Q: The target is a DUF3168 domain-containing protein from Roseobacteraceae: MEETLFQVLSPLGHPVVWGVFDEEQPYPQISLQQISGPGNHTLTGRGGIETARVQINVDAETYLDARDTAAQIALALEAIRNTGGIVRCYELNRRAAHSAADGDVIRRFSLDFKVRYRA

The starting binder is a nanobody, numbered sequentially along its chain: QVQLQESGGGLVQPGGSLRLSCAASGFTDSIVAERWYRQAPGEEREFVAFIYVANGYANYADSVKGRFTISRDNGKNTLYLQMNSLKPEDTAVYFCVAWLYNGEKSWGQGTQVTVSS

Predicted complex (target, then binder):
């Protein structure tokens, strides 16, 4: 699941990471984290379809860059159809937020996706 | 492995049109997205356009928006770039690139496009 999500977002041309960046990277930046695992609200078995909730954060220097990058992410993830072990992604939520940083205002959009995948 | 072969380059007058093709072969089900890049002599490679294979979502560099159209025939595993209203600054070697789900990229050898005044 994690590798496929990373590779699907990479063609957008922005830095992508699971978790946090180790080094300074250009904006817009894309970070992913898993919010909930396969055992949260699903019956899971070997070879079955599992469900995860993944948060994707876009950090950018302007509101428009953050919004536009978030829209691109949603389109890229909604392109997945039984590929790389992922059945499909569904956007659950998209919200604007501020990432507080000293000296600079960074604009953030956060997206929550439900990811259905083969374990 | 995925192999890419470009075709359709050539010499064209300003204002003219060309359509580039990029045929993919091998394990093409592993392709996430494809891109066109171009490189003029003495310059770095420049992004031109991308397309996601599964849903056709595409985007373009600002310098080519409205003039170029990327498309893909998934049945033939062939990527296209329709280039209209060509300008001398579009002169470059054009490369197709496939981005694979395993993190590998496959590059074509390139096709020359020359827009002569």
């Amino acid at each position: 699941m994690e590798e496929t999500l990373f590779q699907v977002l990479s063609p957008l041309g922005h830095p992508v990471v699971w978790g946090v960046f180790d080094e300074e990277q250009p904006y817009p930046q894309i970070s992913l984290q898993q919010i909930s695992g396969p055992g949260n609200h699903t019956l899971t078995g070997r070879g079955g379809i599992e469900t995860a909730r993944v948060q994707i954060n876009v950090d950018a220097e302007t509101y428009l860059d953050a919004r536009d990058t978030a829209a691109q992410i949603a389109l890229a993830l909604e392109a997945i159809r039984n590929t790389g072990g992922i059945v499909r992604c569904y956007e659950l939520n998209r919200r604007a937020a501020h990432s507080a940083a000293d000296g600079d205002v960074i604009r953030r959009f956060s997206l929550d996706f439900k990811v259905r995948y083969r374990a | 492995q995925v192999q890419l072969q470009e075709s359709g380059g050539g010499l064209v007058q300003p204002g003219g049109s060309l359509r580039l093709s990029c045929a993919a072969s091998g394990f093409t089900d592993s392709i996430v997205a494809e891109r066109w890049y171009r490189q003029a002599p003495g310059e770095e490679r420049e992004f031109v356009a991308f397309i996601y294979v599964a849903n056709g979502y595409a985007n373009y560099a600002d310098s080519v928006k409205g003039r170029f159209t990327i498309s893909r025939d998934n049945g033939k595993n062939t990527l296209y770039l329709q280039m209209n209203s060509l300008k001398p600054e579009d002169t470059a070697v054009y490369f197709c690139v496939a981005w694979l789900y395993n993190g590998e990229k496959s590059w074509g050898q390139g096709t020359q496009v020359t827009v002569s005044s």

A: All structures and binding effects discussed here come from computation rather than measurement.

Q: Is the A33Y variant predicted to improve on the parent sequence?

A: No, it is a large step backward. The binder's Ala33, in CDR1, rests against the target's Pro11, and with tyrosine there the nanobody has no reliable modelled placement. A methyl group suits a close approach to the proline ring, and a bulky aromatic side chain probably does not fit.

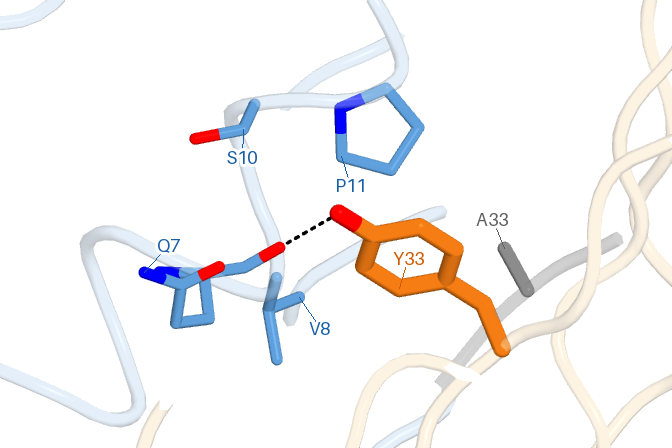
A33Y near the target's Gln7, Val8, Ser10 and Pro11, with the old side chain gray, the new one orange and target residues blue. Throughout, dashed lines are the polar contacts of just the one model drawn; only those that persist from model to model count as bonds in the text.

Q: Does the variant with F50W and W99I hold onto the target as well as before?

A: No, its predicted hold is much poorer. In the parent sequence, Phe50 in CDR2 lies against the target's Leu12, while Trp99 in CDR3 covers the target's Ser10 and Pro11. Neither new residue has dependable contacts. The larger ring at 50 might crowd the interface, or isoleucine might cover the proline poorly, but the effects cannot be separated.

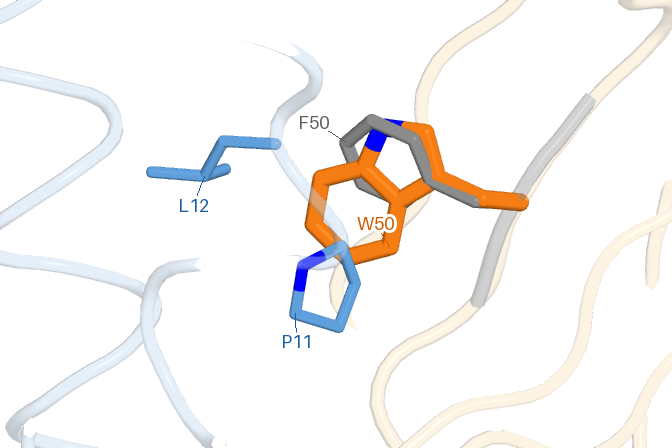
F50W beside the target's Pro11 and Leu12, overlaid on the parent's pose.

Q: Tell me if Y101N compromises predicted binding.

A: Yes, severely. The binder's Tyr101, in CDR3, spans the target's helical Val8 and loop residue Thr83. Asparagine is shorter and more polar, so it likely cannot replace that broad contact, and no convincing complex emerges.

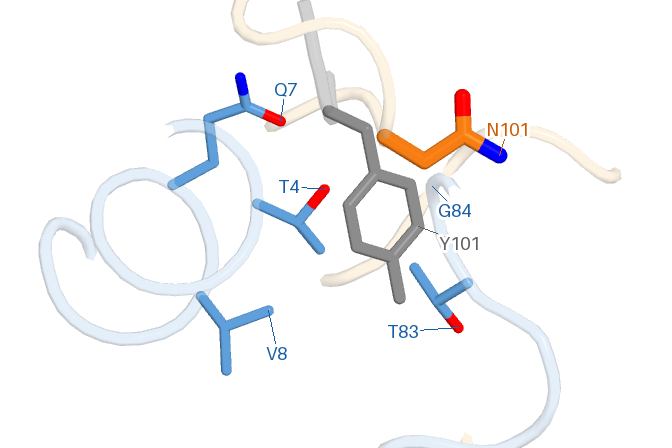
Y101N with the target's Thr4, Gln7, Val8, Thr83 and Gly84.

Q: Is G103N expected to be a favourable change for binding?

A: No, it is strongly unfavourable. The binder's Gly103, in CDR3, only grazes the target's Glu3 and Gln7, yet the asparagine variant has no trustworthy placement. Such light contact does not explain the loss. The loop may depend on glycine's small size or backbone freedom.

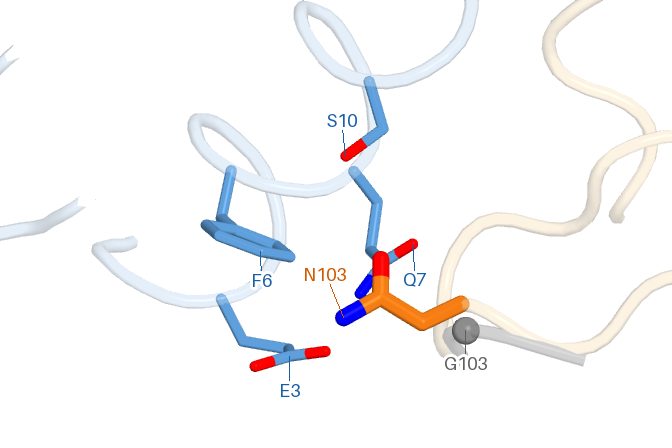
G103N near the target's Glu3, Phe6, Gln7 and Ser10, overlaid on the parent's pose.

Q: Is the variant with V32I and W99F worth pursuing for binding?

A: Yes, it is predicted to bind better, and it becomes the parent sequence. In CDR1, Val32 touches the target's Val8, and the slightly longer Ile32 reaches Gln7 as well. In CDR3, Phe99 keeps tryptophan's contact with the target's Pro11 but gives up Ser10. The binder's Arg35 also stops packing against Pro11, though it still hydrogen-bonds to the backbone there. A snugger nonpolar fit may account for the gain, but neither substitution can be credited alone.

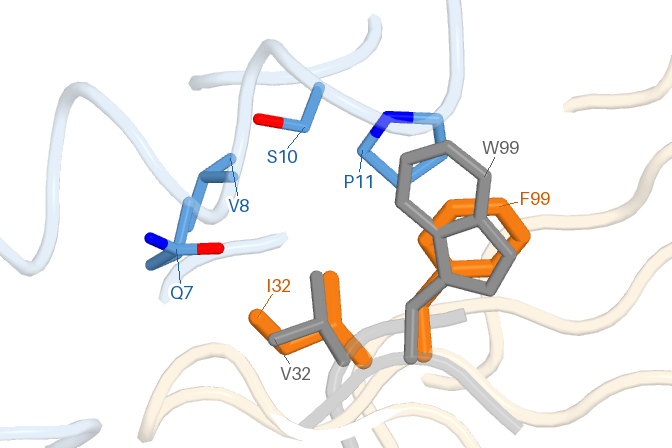
V32I and W99F with the target's Gln7, Val8, Ser10 and Pro11.

Q: Does F99M make this nanobody a weaker binder in the predictions?

A: Yes, far weaker. The binder's Phe99 sits against the target's Pro11, and methionine leaves the docking uncertain. Aromatic faces pair well with proline rings, which suggests that a flexible chain is a poor replacement here even though it is hydrophobic.

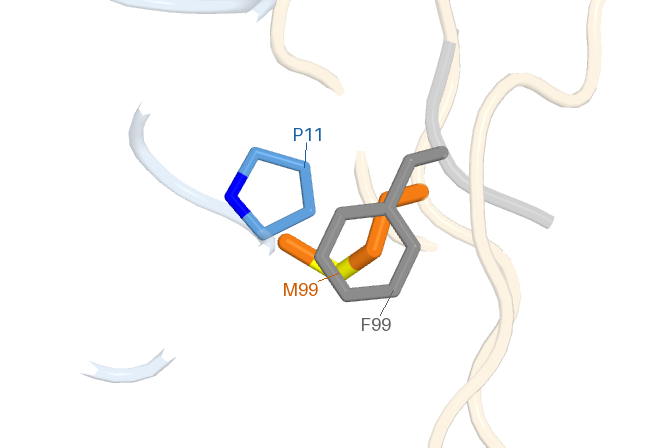
F99M beside the target's Pro11.

Q: Are R35D and F99Y together a predicted improvement on the parent sequence?

A: No, they are a major setback, with no credible bound arrangement. The binder's Arg35, in CDR1, hydrogen-bonds to the target's backbone at Pro11 and Leu12. Aspartate is short and negatively charged, and cannot donate such bonds. Tyrosine at 99 keeps the ring that meets the target's Pro11 but adds a hydroxyl. Losing arginine is a plausible cause, although the pair leaves that unresolved.

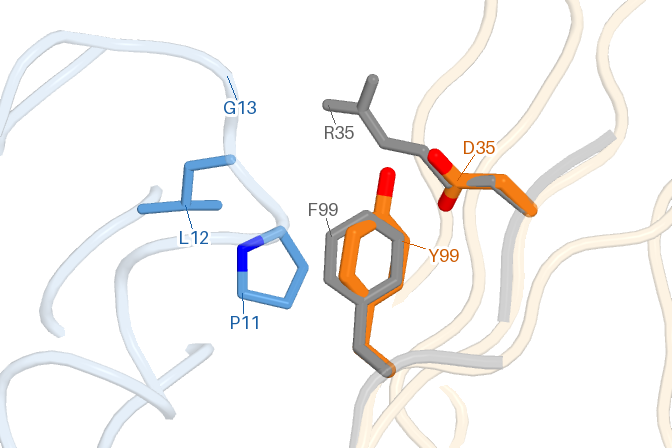
R35D and F99Y near the target's Pro11, Leu12 and Gly13, overlaid on the parent's pose.

Q: Does the Y52M variant still hold onto the target as well?

A: No, it is modelled to hold far less well. The binder's Tyr52, in CDR2, nestles among the target's helical Val8, Pro11, Leu12, Ala76 and Ala79, and hydrogen-bonds to the Val8 backbone. Methionine has neither the ring nor the hydroxyl, which may be why the variant finds no settled position.

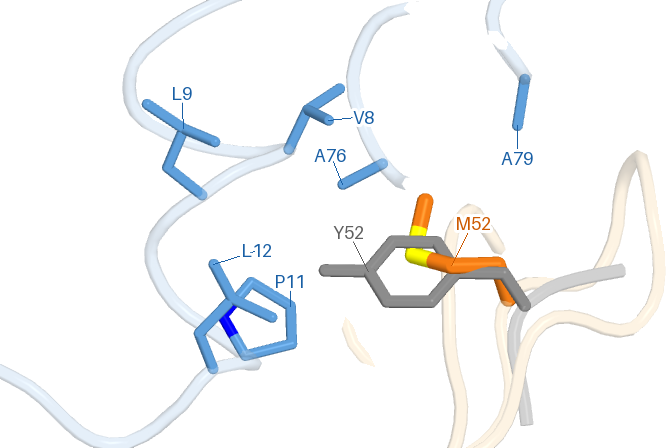
Y52M among the target's Val8, Leu9, Pro11, Leu12, Ala76 and Ala79.

Q: Tell me if F50H with A54F compromises binding.

A: Yes, predicted binding falls sharply, and the new contacts cannot be established. Both substitutions are in CDR2. Histidine puts a more polar ring where Phe50 meets the target's Leu12, and phenylalanine adds considerable bulk where Ala54 meets the target's Ala79. Either could be responsible.

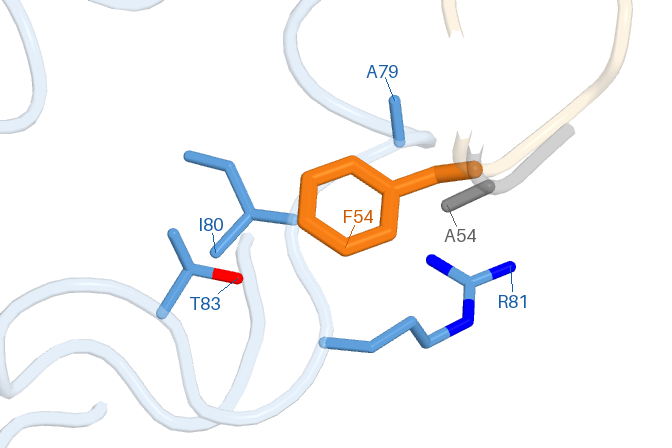
A54F near the target's Ala79, Ile80, Arg81 and Thr83, overlaid on the parent's pose.

Q: Is Y52R with G103V computed to be favourable?

A: No, it is very unfavourable, leaving no well-defined complex. Arginine brings a charge into the largely nonpolar patch that the binder's Tyr52 fills. Valine restricts the backbone at the binder's Gly103, which just brushes the target's Gln7. Each position also fares badly with a different substitution on its own, so both may contribute.

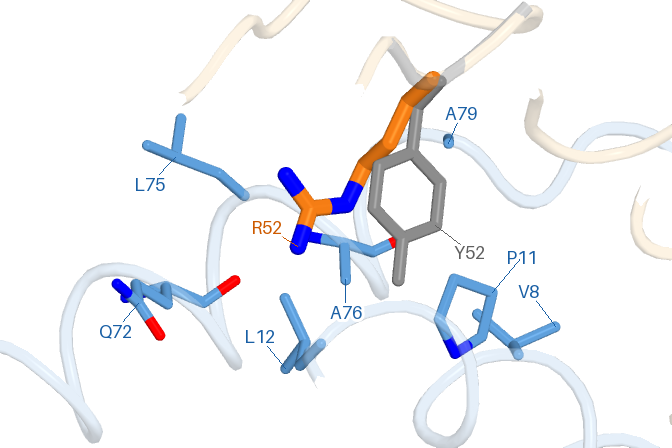
Y52R among the target's Val8, Pro11, Leu12, Ala76 and Ala79, overlaid on the parent's pose.

Q: Is the N59T variant worth pursuing?

A: No, it is predicted to bind much worse. The binder's Asn59, in CDR2, makes only marginal contact with the target's Gln72, yet threonine leaves the nanobody without a dependable placement. The contacts do not account for so large an effect.

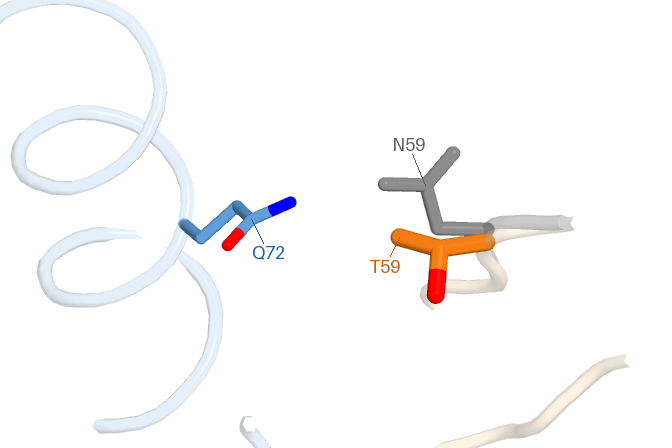
N59T beside the target's Gln72.

Q: Does Y57R weaken predicted binding?

A: Yes, greatly. The binder's Tyr57, in CDR2, lies against Gln72 and Leu75 on a target helix. Arginine is long enough to reach, but its flexible, charged side chain probably makes a poorer cover for leucine than an aromatic ring does. Where this variant would sit is unclear.

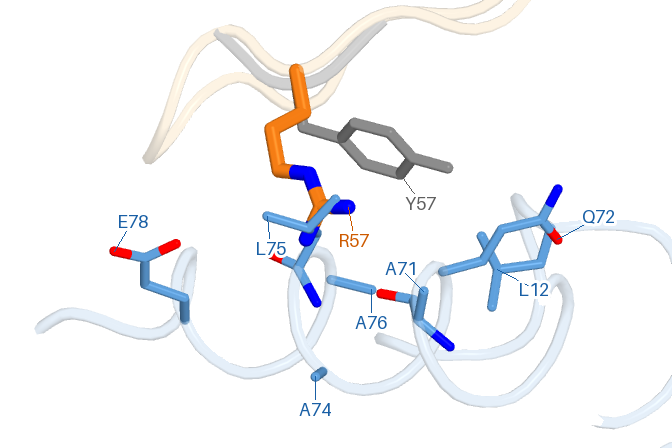
Y57R near the target's Gln72, Leu75 and Glu78, overlaid on the parent's pose.

Q: Is Y57P predicted to improve on the parent sequence?

A: No, it is a long step backward, with no reliable docking. Proline offers little of the surface that the binder's Tyr57 presents to the target's Gln72 and Leu75, and it may also distort CDR2. Losing the aromatic ring is what the arginine and proline variants have in common.

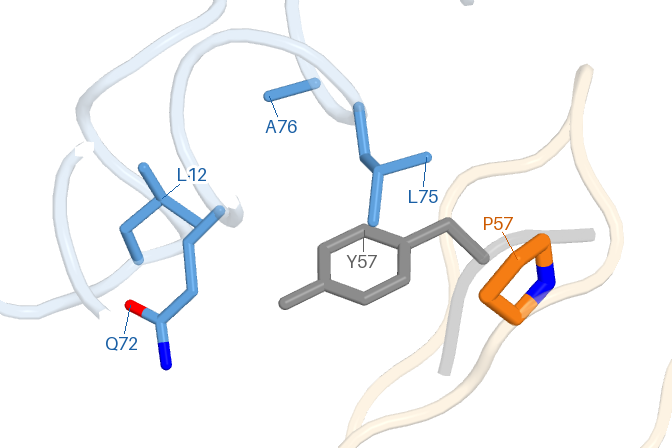
Y57P near the target's Leu12, Gln72, Leu75 and Ala76, overlaid on the parent's pose.

Q: Does the I32P variant keep its hold on the target?

A: No, its computed hold is far weaker. The binder's Ile32 contacts the target's Gln7 and Val8, while the proline variant has no convincing interface. Valine and isoleucine both pack here, so proline's shape or its constraint on the CDR1 backbone is the likely difficulty.

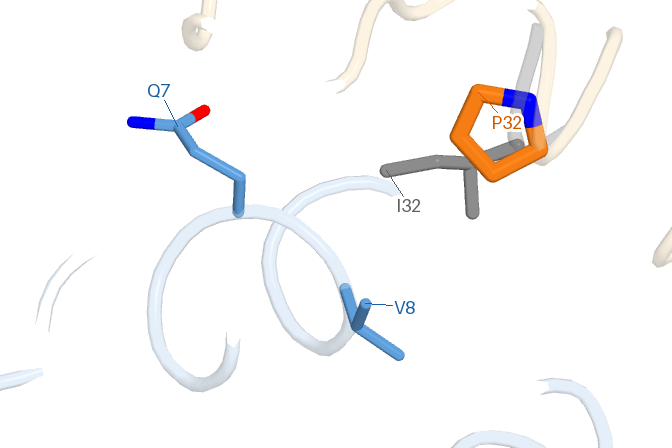
I32P beside the target's Gln7 and Val8, overlaid on the parent's pose.

Q: Tell me if A54G compromises binding.

A: It doesn't; it strengthens predicted binding, and this variant becomes the parent sequence. The binder's Ala54 presses on the target's Ala79, whereas glycine only skims it. Less contact does not itself explain a gain. Removing the methyl may relieve crowding or let the CDR2 turn settle more comfortably.

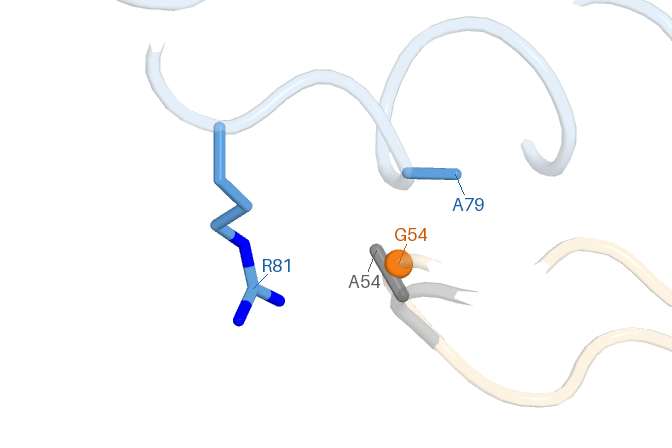
A54G near the target's Ala79 and Arg81.

Q: Is E104T a favourable change for predicted binding?

A: It is neutral, and the parent sequence stays as it is. Neither glutamate nor threonine at this CDR3 position makes lasting contact with the target, which is consistent with the loss of charge mattering little.

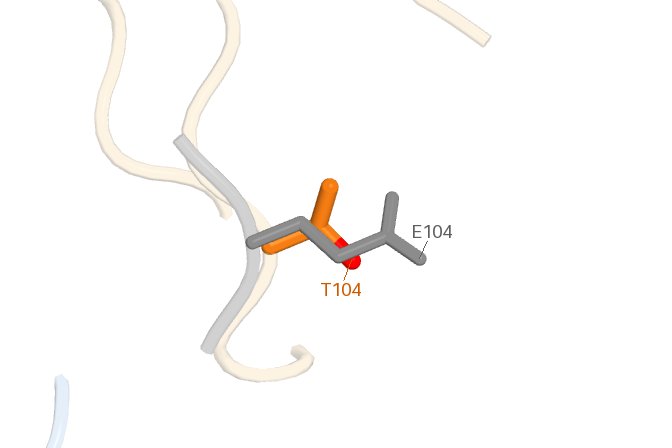
E104T, with no target residue close enough to be drawn.

Q: Is the F50I variant worth pursuing?

A: Not for binding, which is predicted to be about the same, so Phe50 is kept. The binder's Phe50 contacts the target's Leu12, while Ile50 contacts Pro11 instead, and the binder's Tyr52 loses its own contact with Pro11. The nonpolar packing seems to rearrange without a net gain, suggesting that position 50 need not be aromatic.

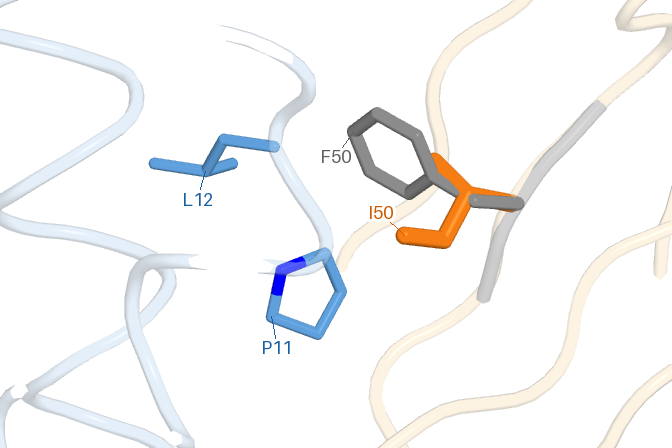
F50I beside the target's Pro11 and Leu12.

Q: Does Y57R make a weaker binder now that the parent sequence carries Gly54?

A: Yes, it is again predicted to be far weaker. The binder's Tyr57 still lies against the target's Gln72 and Leu75, and arginine again yields no settled complex. Glycine nearby does not appear to make the ring dispensable.

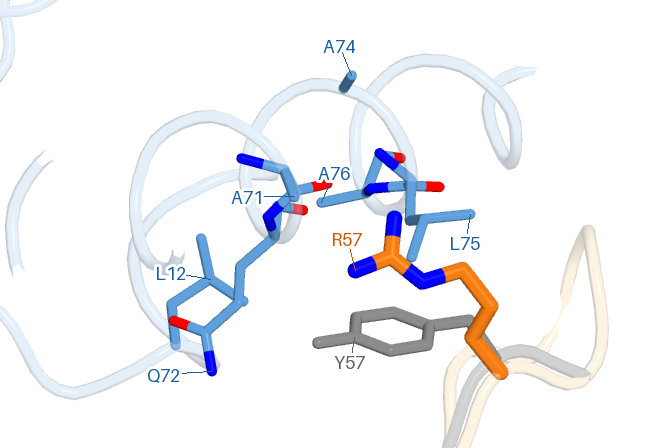
Y57R near the target's Leu12, Gln72, Leu75 and Ala76, overlaid on the parent's pose.

Q: Which design is best overall?

A: The one carrying V32I, A54G and W99F. It is predicted to bind far better than the starting design, although its modelled interface is only moderately certain.

Its sequence is: QVQLQESGGGLVQPGGSLRLSCAASGFTDSIIAERWYRQAPGEEREFVAFIYVGNGYANYADSVKGRFTISRDNGKNTLYLQMNSLKPEDTAVYFCVAFLYNGEKSWGQGTQVTVSS

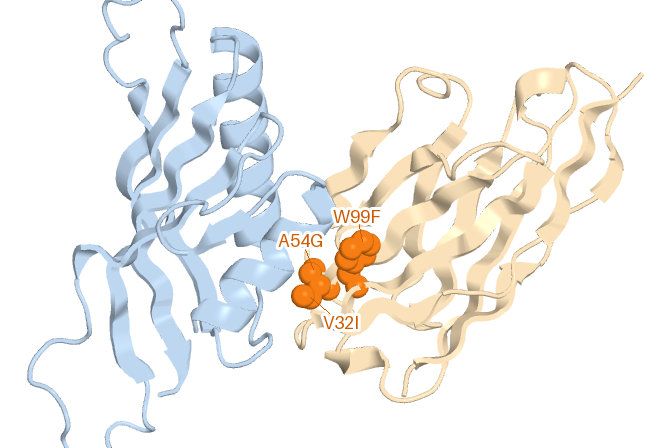
The final complex, with the target pale blue, the binder pale orange and the side chains that differ from the start as orange spheres.

Q: What does this target want from a binder?

A: The predictions favour nonpolar and aromatic cover for the helical surface around the target's Val8, Pro11, Leu12, Leu75 and Ala79. The binder's Tyr52 is central, combining broad packing with a hydrogen bond to the target's Val8 backbone. Around it, the favoured rings are Phe99 on the target's Pro11, Tyr57 on Gln72 and Leu75, and Tyr101 on the loop at Thr83 and Gly84. The binder also uses a branched hydrophobic residue at 32, and either phenylalanine or isoleucine at 50.

Polar anchors come from the binder's Arg35, bonded to the target's Pro11 backbone, and its Asn55, bonded to the target's Leu75 backbone and to Glu78. Neither is varied alone, so their importance is inferred from contacts.

The predictions also favour keeping the binder's Ala33, Gly54 and Gly103 small and retaining Asn59, while position 104 tolerates threonine. They argue against bulk at 33, proline at 32 or 57, and trading the rings at 52, 57, 99 or 101 for flexible, charged or small polar side chains.